The target was a DUF433 domain-containing protein from Bryobacterales.

Target sequence: MASEHVEQREGVYYLPGTRVSLDSIVYAFREGCSPESIREDFEGLTLARVYGAIAFYLDHQADIDAYLAQRKERWAELERQGTSASPDLQARLERARGSVPFPR

Starting nanobody (VHH), numbered sequentially along the chain: QVQLQESGGGLVQPGGSLRLSCAASGFRFSLHDMSWVRQAPEKGLEWVSTINNFEGSTYYKDSVKGRFTVSRDNAKNTLYLQMNSLKPEDAAQYYCAREDMTRESYTDIDFDLRGQGTQVTVSS

Co-folded model of the target and the binder:
């Protein structure tokens, strides 16, 4: 399912151009956090994008609830195995972080 | 006040174990990927491990895979690093760091908050 408010990368829904997962927004929303409160944790993210992600969730609630349950179960299995779910991403992270100074 | 505070460092023998903790306050910890980085004397910062904010996927530098385990407890706003089979080359100041989630890619300039660090010393 496609929307201007979410994009899917490697089977995971994100707010476009970010690492802010739909999962993070939805779980905070379910806990009763306001969109304004959620937005305060992400400098550079507009309030409209947070509301858009929530609207997307509410419009696709059954599908997204199932997606979230499957992701939770998948990660529990990988944790038991002690391996990363994305070995290629692991290699990219290692190259990117191995020699660059810690930001100030 | 937005803060990260590391603890649990100390002196350990080679082959020993330590568990580092990082207490977060002043922000919604559960919304952020978190990382451990370390710095040995006269060396640059070295990435050690990253943990995803939601599903808990974990990533490790090759030299620590199988020996270190990163974990988090979102209810306690705490990040952990279990370090087993410690080697002299693991001796360093260890920092926890908050990832900048508004960037699509993991890069070493995406950290937007870090703690003061905790020292790990491995006596040979």
């Amino acid at each position: 399912m496609a929307s201007e408010h979410v994009e899917q990368r490697e089977g995971v829904y994100y707010l476009p151009g970010t690492r802010v997962s739909l999962d993070s927004i939805v779980y905070a929303f379910r806990e009763g956090c306001s969109p304004e409160s959620i937005r305060e944790d992400f400098e550079g993210l507009t309030l409209a994008r947070v509301y858009g992600a929530i609207a997307f969730y509410l419009d696709h609630q059954a599908d997204i609830d199932a997606y979230l349950a499957q992701r939770k179960e998948r990660w529990a299995e990988l944790e038991r195995q002690g391996t990363s779910a994305s070995p290629d991403l692991q290699a990219r992270l290692e190259r990117a972080r191995g020699s660059v100074p810690f930001p100030r | 006040q937005v803060q990260l505070q590391e603890s649990g460092g100390g002196l350990v023998q080679p082959g020993g174990s330590l568990r580092l903790s990082c207490a977060a306050s002043g922000f919604r910890f559960s919304l952020h990927d978190m990382s451990w980085v370390r710095q040995a004397p006269e060396k640059g910062l070295e990435w050690v491990s990253t943990i995803n904010n939601f599903e808990g996927s974990t990533y490790y530098k090759d030299s620590v895979k199988g020996r270190f385990t990163v974990s988090r407890d979102n209810a306690k706003n705490t990040l952990y690093l279990q370090m087993n089979s410690l080697k002299p080359e693991d001796a360093a100041q260890y920092y926890c760091a908050r990832e900048d989630m508004t960037r699509e890619s993991y890069t070493d300039i995406d950290f937007d908050l870090r703690g003061q660090g905790t020292q790990v010393t491995v006596s040979s």

All structures and outcomes here came from computational prediction, and no affinity was measured.

## Round 1: M101Y

Binder M101, in CDR3, lay against target R19 and F42 and formed backbone hydrogen bonds with target R19 and V20. With M101Y, the modelled interface deteriorated sharply. The variant could not be placed reliably on the target, so its contacts were unknown. A rigid aromatic ring may have been too bulky for a site that accommodated flexible methionine. The starting design remained the running best.

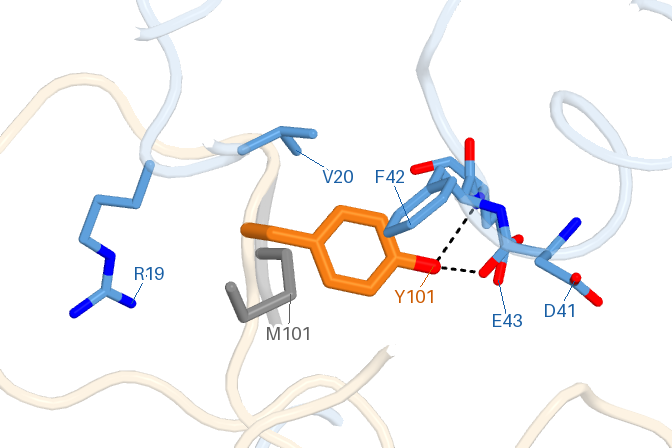
Binder edit M101Y is shown with target R19, V20, D41, F42 and E43, with the old side chain in gray, the new one in orange and target residues in blue. In every panel, a dashed line is a polar contact in that particular model; the description keeps to bonds found in a majority of the models.

## Round 2: D100K

D100K reversed the charge of a CDR3 residue whose backbone hydrogen-bonded to target R19. The edit was predicted to be harmless but offered no advantage and was not kept. Lysine preserved the bond, plausibly because it did not involve the side chain. Elsewhere, the binder gained packing against target V100, F102 and P103, while binder Y106 lost contact with target R97.

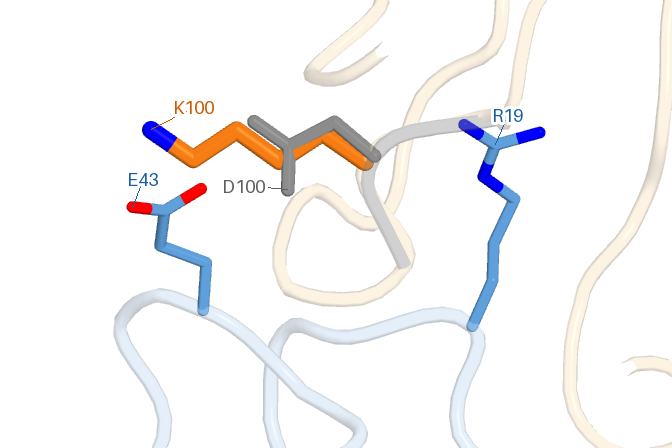
Binder edit D100K is shown with target R19 and E43.

## Round 3: Y106E

Binder Y106, in CDR3, rested against target R19, L89, L93 and R97. Y106E was expected to reduce affinity and was discarded. No dependable binding geometry emerged. Although glutamate could in principle pair with the arginines, it probably could not replace the ring's nonpolar contact with the leucines.

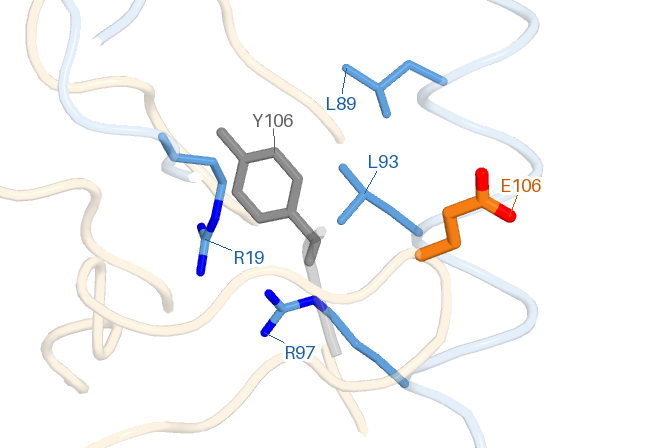
Binder edit Y106E is overlaid on the earlier design's pose, with target R19, L89, L93 and R97.

## Round 4: M101S

M101S put a small polar residue in place of the methionine that touched target R19 and F42. The edit was predicted to be harmful and was dropped. The binder's placement was uncertain, but serine was probably too short to supply the same packing. Together with M101Y, this suggested a need for a flexible, nonpolar side chain of moderate size.

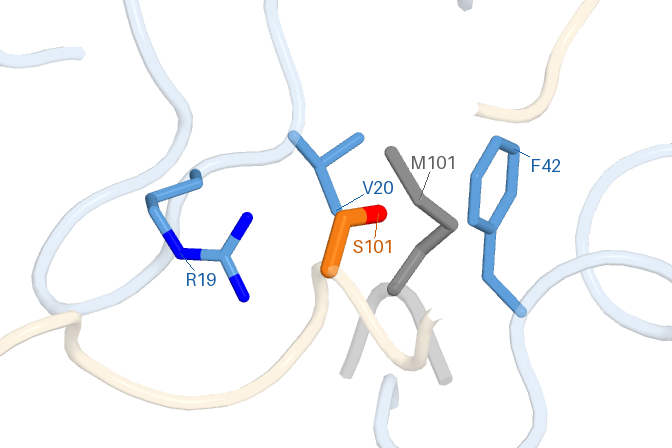
Binder edit M101S is shown with target R19, V20 and F42.

## Round 5: Y106F

Y106F removed only the hydroxyl from the tyrosine lying against target R19, L89, L93 and R97. The modelled interface deteriorated, leaving the running best unchanged. The prediction did not settle on a reliable arrangement. An aromatic ring alone was apparently insufficient, although no hydrogen bond from the hydroxyl to the target had been identified to explain why.

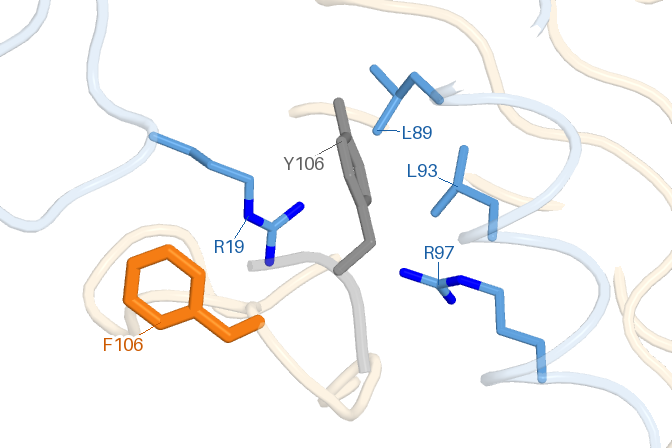
Binder edit Y106F is overlaid on the earlier design's pose, with target R19, L89, L93 and R97.

## Round 6: E55A

Binder E55, in CDR2, packed against target R71 and W75. E55A left predicted affinity about the same and was not adopted. Alanine still touched W75 but no longer reached R71, and a few contacts changed elsewhere. The glutamate's charge and length therefore appeared dispensable in this design.

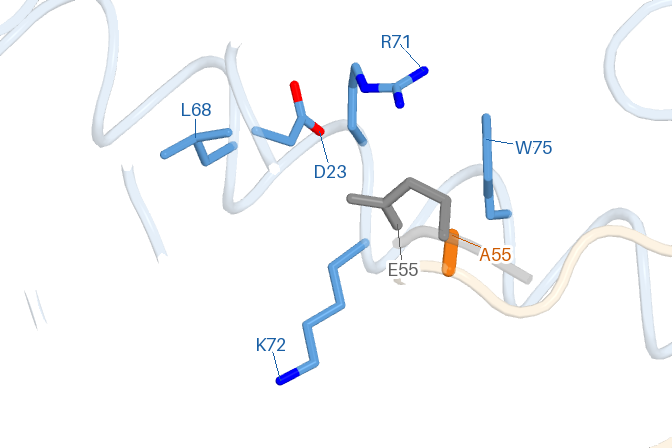
Binder edit E55A is shown with target D23, L68, R71, K72 and W75.

## Round 7: T102S

T102S removed a methyl group from a CDR3 threonine in contact with target F42. The modelled interface held steady, and threonine was retained. Serine lay against target G44 instead, suggesting that either small hydroxyl-bearing residue could fit along this target loop.

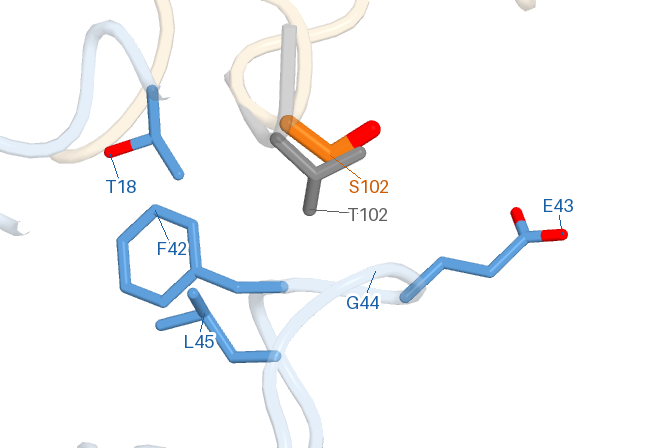
Binder edit T102S is shown with target T18, F42, E43, G44 and L45.

## Round 8: E104A

Binder E104, in CDR3, touched target R9 and G17, shared a backbone hydrogen bond with G17, and sat near the like-charged target E7. E104A was predicted to be harmless, without a gain to carry forward. Alanine kept the backbone bond and packed against target G17 and T18. Relief of repulsion from E7 may have offset the lost contact with R9.

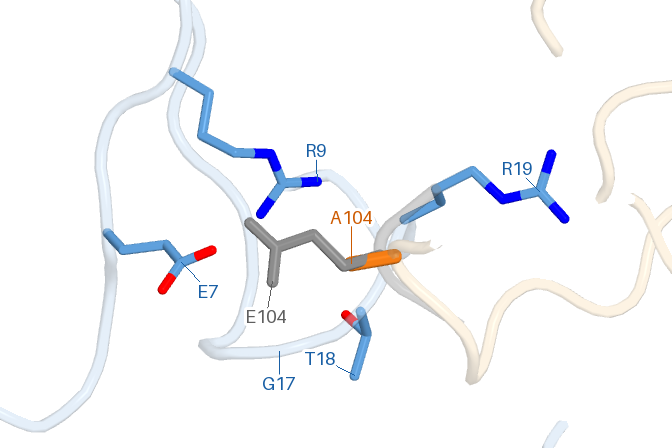
Binder edit E104A is shown with target E7, R9, G17, T18 and R19.

## Round 9: Y106A

Y106A cut the side chain contacting target R19, L89, L93 and R97 down to a methyl group. It was expected to reduce affinity, so the starting design stayed as the running best. The complex was too uncertain for contacts to be assigned. Removing the ring probably left the target's leucines less well covered.

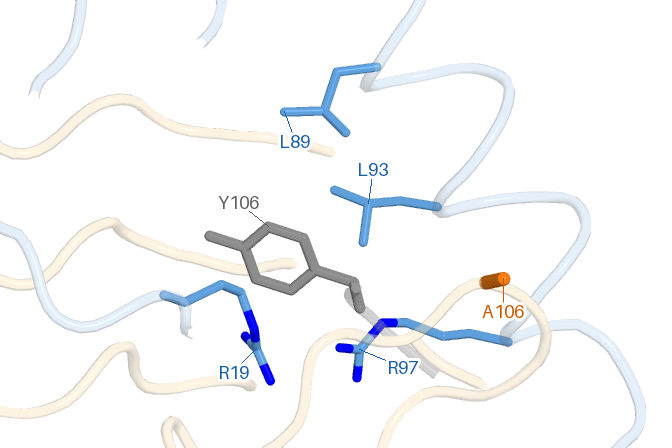
Binder edit Y106A is overlaid on the earlier design's pose, with target R19, L89, L93 and R97.

## Round 10: S105D

S105D added a negative charge at a CDR3 position that only grazed target R19. The modelled interface improved, and the variant became the running best. Aspartate made similarly marginal contact with R19, and binder W47 lost its packing against target E94, so direct contacts did not explain the gain. Longer-range attraction to the target's arginines or an effect on loop shape was possible.

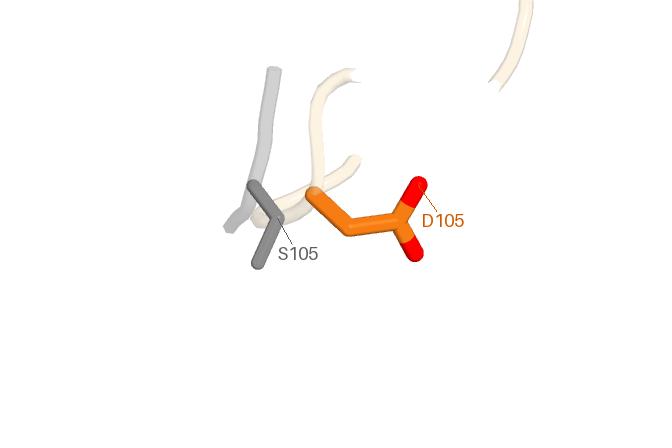
Binder edit S105D is shown with no target residue close enough to be drawn.

## Round 11: E104L

In the new running best, binder E104 formed a salt bridge with target R9, touched G17 and remained close to E7. E104L was expected to leave affinity essentially unchanged and was not kept. Leucine packed against target G17 and T18. As with alanine, losing both an attractive and a repulsive charge interaction may have had little net effect.

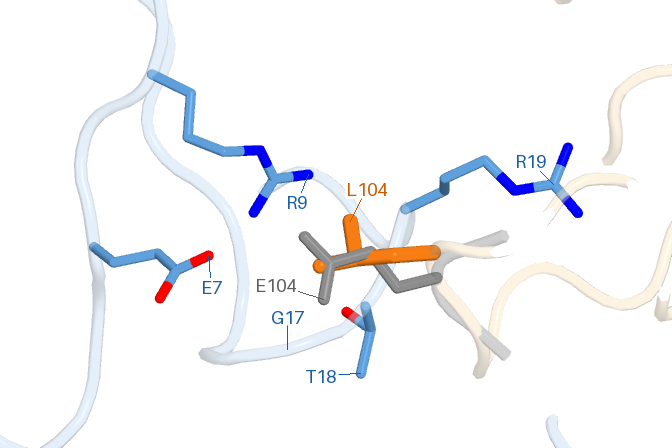
Binder edit E104L is shown with target E7, R9, G17, T18 and R19.

## Round 12: D100K

D100K was now made in the design carrying S105D, where the backbone of binder D100 still hydrogen-bonded to target R19. It was predicted to be very harmful and was rejected. The binder shifted, leaving lysine scarcely in contact with R19. Binder E99 lost its salt bridge to target R97, and binder R103 lost its backbone hydrogen bond to target R19.

The designs edited in rounds 2 and 12 differed only by S105D, so tolerance of lysine appeared to depend on position 105. An altered balance of charges within CDR3 may have favored a different loop arrangement.

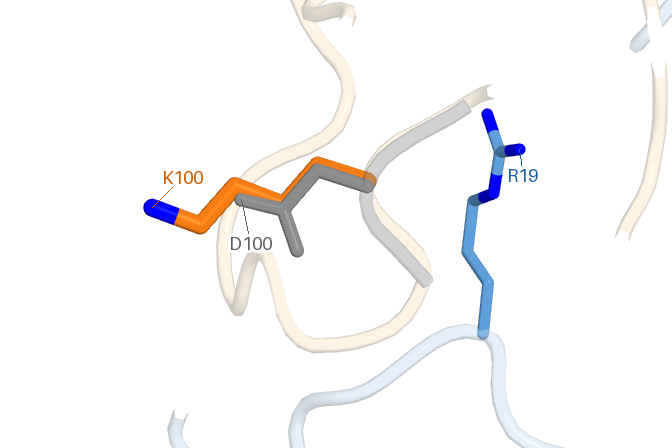
Binder edit D100K is shown with target R19.

## Round 13: F54V

Binder F54, in CDR2, lay against D23 and Y27 on a target helix. F54V was expected to enhance affinity greatly, and it joined S105D in the running best. Valine kept those contacts and added target S24. Binder Y59 gained a hydrogen bond to the backbone of target S86, while binder H32 switched its hydrogen bond from the backbone of target D41 to the side chain. Binder R28 lost its salt bridge to D41, and binder E55 its backbone hydrogen bond to target W75.

The compact, branched side chain may have fitted the helix more closely and allowed neighboring residues to settle differently.

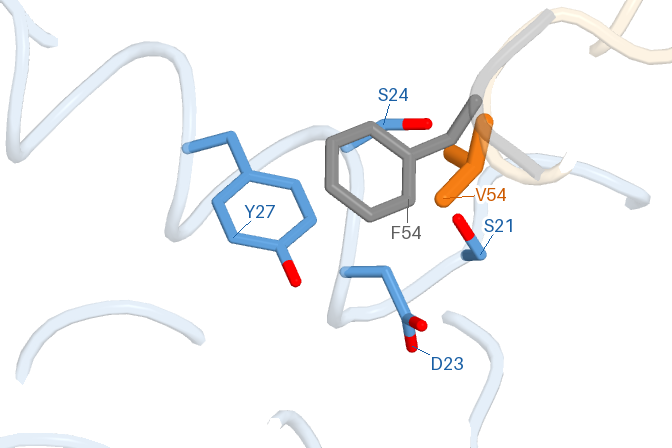
Binder edit F54V is shown with target S21, D23, S24 and Y27.

## Round 14: Y106H

Y106H substituted a smaller, more polar ring for the tyrosine, which at this stage contacted target R19, L89 and L93. The modelled interface deteriorated severely, and tyrosine was retained. Histidine lost that packing and only brushed target R92 and R95. Binder E99 also lost its salt bridge to target R97, although binder D33 gained one to target R19. With the earlier substitutions, this suggested that the site favored tyrosine's combination of a large nonpolar face and a polar tip.

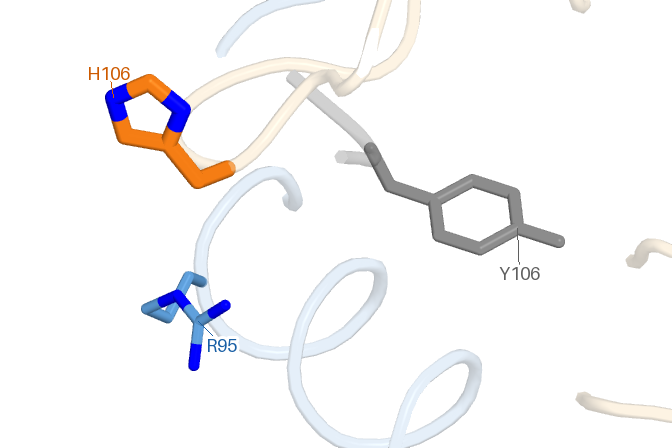
Binder edit Y106H is shown with target R95, with the old binder overlaid on the new pose.

## Round 15: I109D

Binder I109, in CDR3, packed against target F102. I109D was predicted to be harmless but did not displace the running best. Aspartate made no persistent contact with the target, while binder F111 gained packing against target R97. The isoleucine's contact was probably either minor or compensated for.

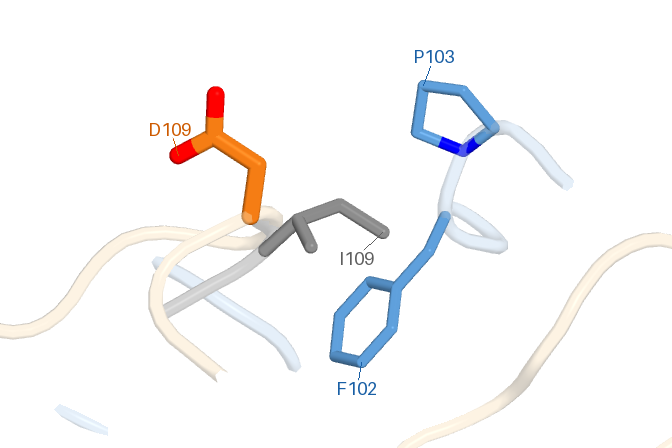
Binder edit I109D is shown with target F102 and P103.

## Round 16: Y59D

Binder Y59, in CDR2, lay across target A85, S86, L89, Q90 and L93 and hydrogen-bonded to the S86 backbone. Y59D was expected to reduce affinity greatly and was discarded. Aspartate still touched L89 and L93 and formed a salt bridge with target R97, but the binder moved. Hydrogen bonds from binder T58 to target S84 and from the binder Y60 backbone to target Q90 disappeared. New salt bridges, including those from binder D33 to target R19 and R92, apparently could not replace the ring's broad packing and the surrounding hydrogen bonds.

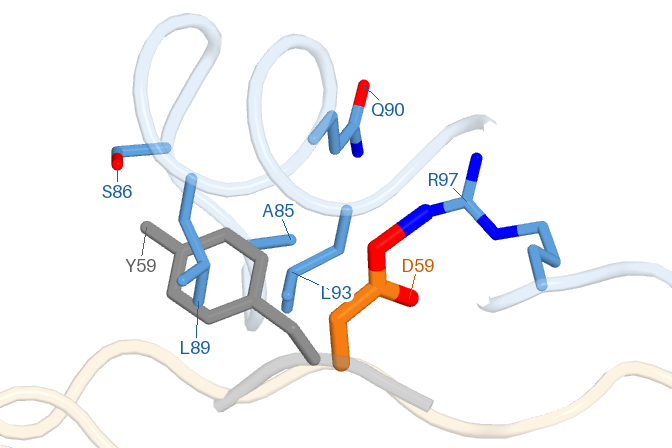
Binder edit Y59D is shown with target A85, S86, L89, Q90, L93 and R97.

## Round 17: D105G

D105G removed the side chain introduced in round 10, which made only glancing contact with target R19. The edit was predicted to be harmful, so aspartate stayed. Glycine likewise grazed R19, and binder F111 gained contact with target R97, neither of which explained the decline. Aspartate's advantage over both serine and glycine was consistent with a role for negative charge or loop conformation.

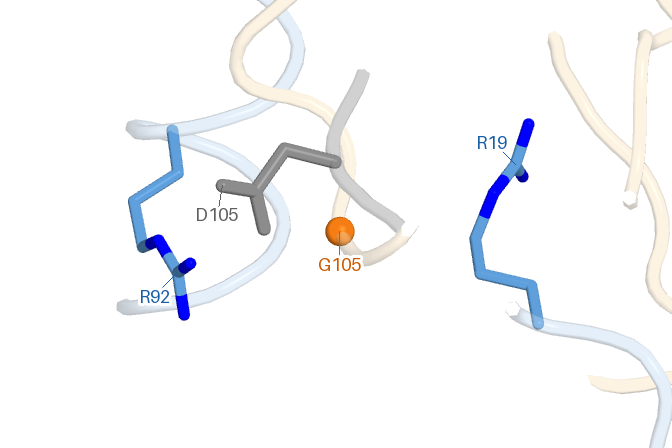
Binder edit D105G is shown with target R19 and R92.

## The best design and what the predictions favored

The best design carried S105D and F54V. Its interface was modelled with confidence, and the edits together were expected to enhance affinity greatly over the starting nanobody.

Final sequence: QVQLQESGGGLVQPGGSLRLSCAASGFRFSLHDMSWVRQAPEKGLEWVSTINNVEGSTYYKDSVKGRFTVSRDNAKNTLYLQMNSLKPEDAAQYYCAREDMTREDYTDIDFDLRGQGTQVTVSS

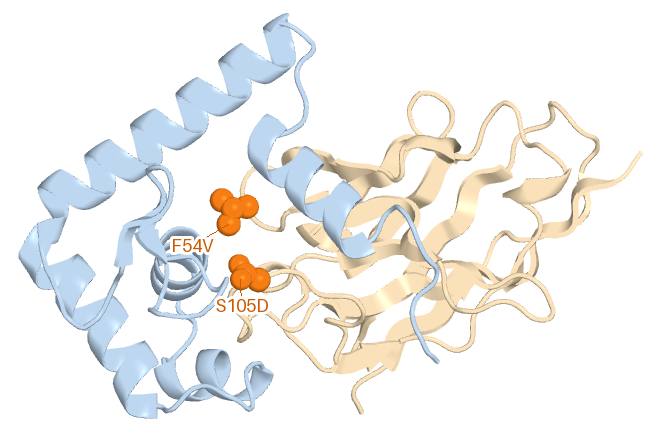
The whole final complex is shown with the target in pale blue, the binder in pale orange and the side chains changed by F54V and S105D as orange spheres.

The predictions favored tyrosine at binder positions 59 and 106, both against the target helix bearing L89 and L93, and methionine at binder position 101, beside target R19 and F42. These residues appeared to carry the interface, since every replacement tried was predicted to be harmful, even the conservative Y106F. At binder position 54, compact valine was preferred to phenylalanine against target D23, S24 and Y27. At binder position 105, aspartate was preferred despite making little direct contact.

Binder E99 formed salt bridges with target R19 and R97, and binder L31 and H32 met target D41 and F42, but no edit tested their importance. Binder positions 55, 102, 104 and 109 tolerated the substitutions tried, without benefit.

The predictions argued against replacing binder M101 with a bulky aromatic or small polar residue, and against trading either tyrosine for an acid, even with target arginines nearby. They also favored keeping binder D100 once D105 was present, because a lysine that was harmless in the starting design became very harmful in that setting.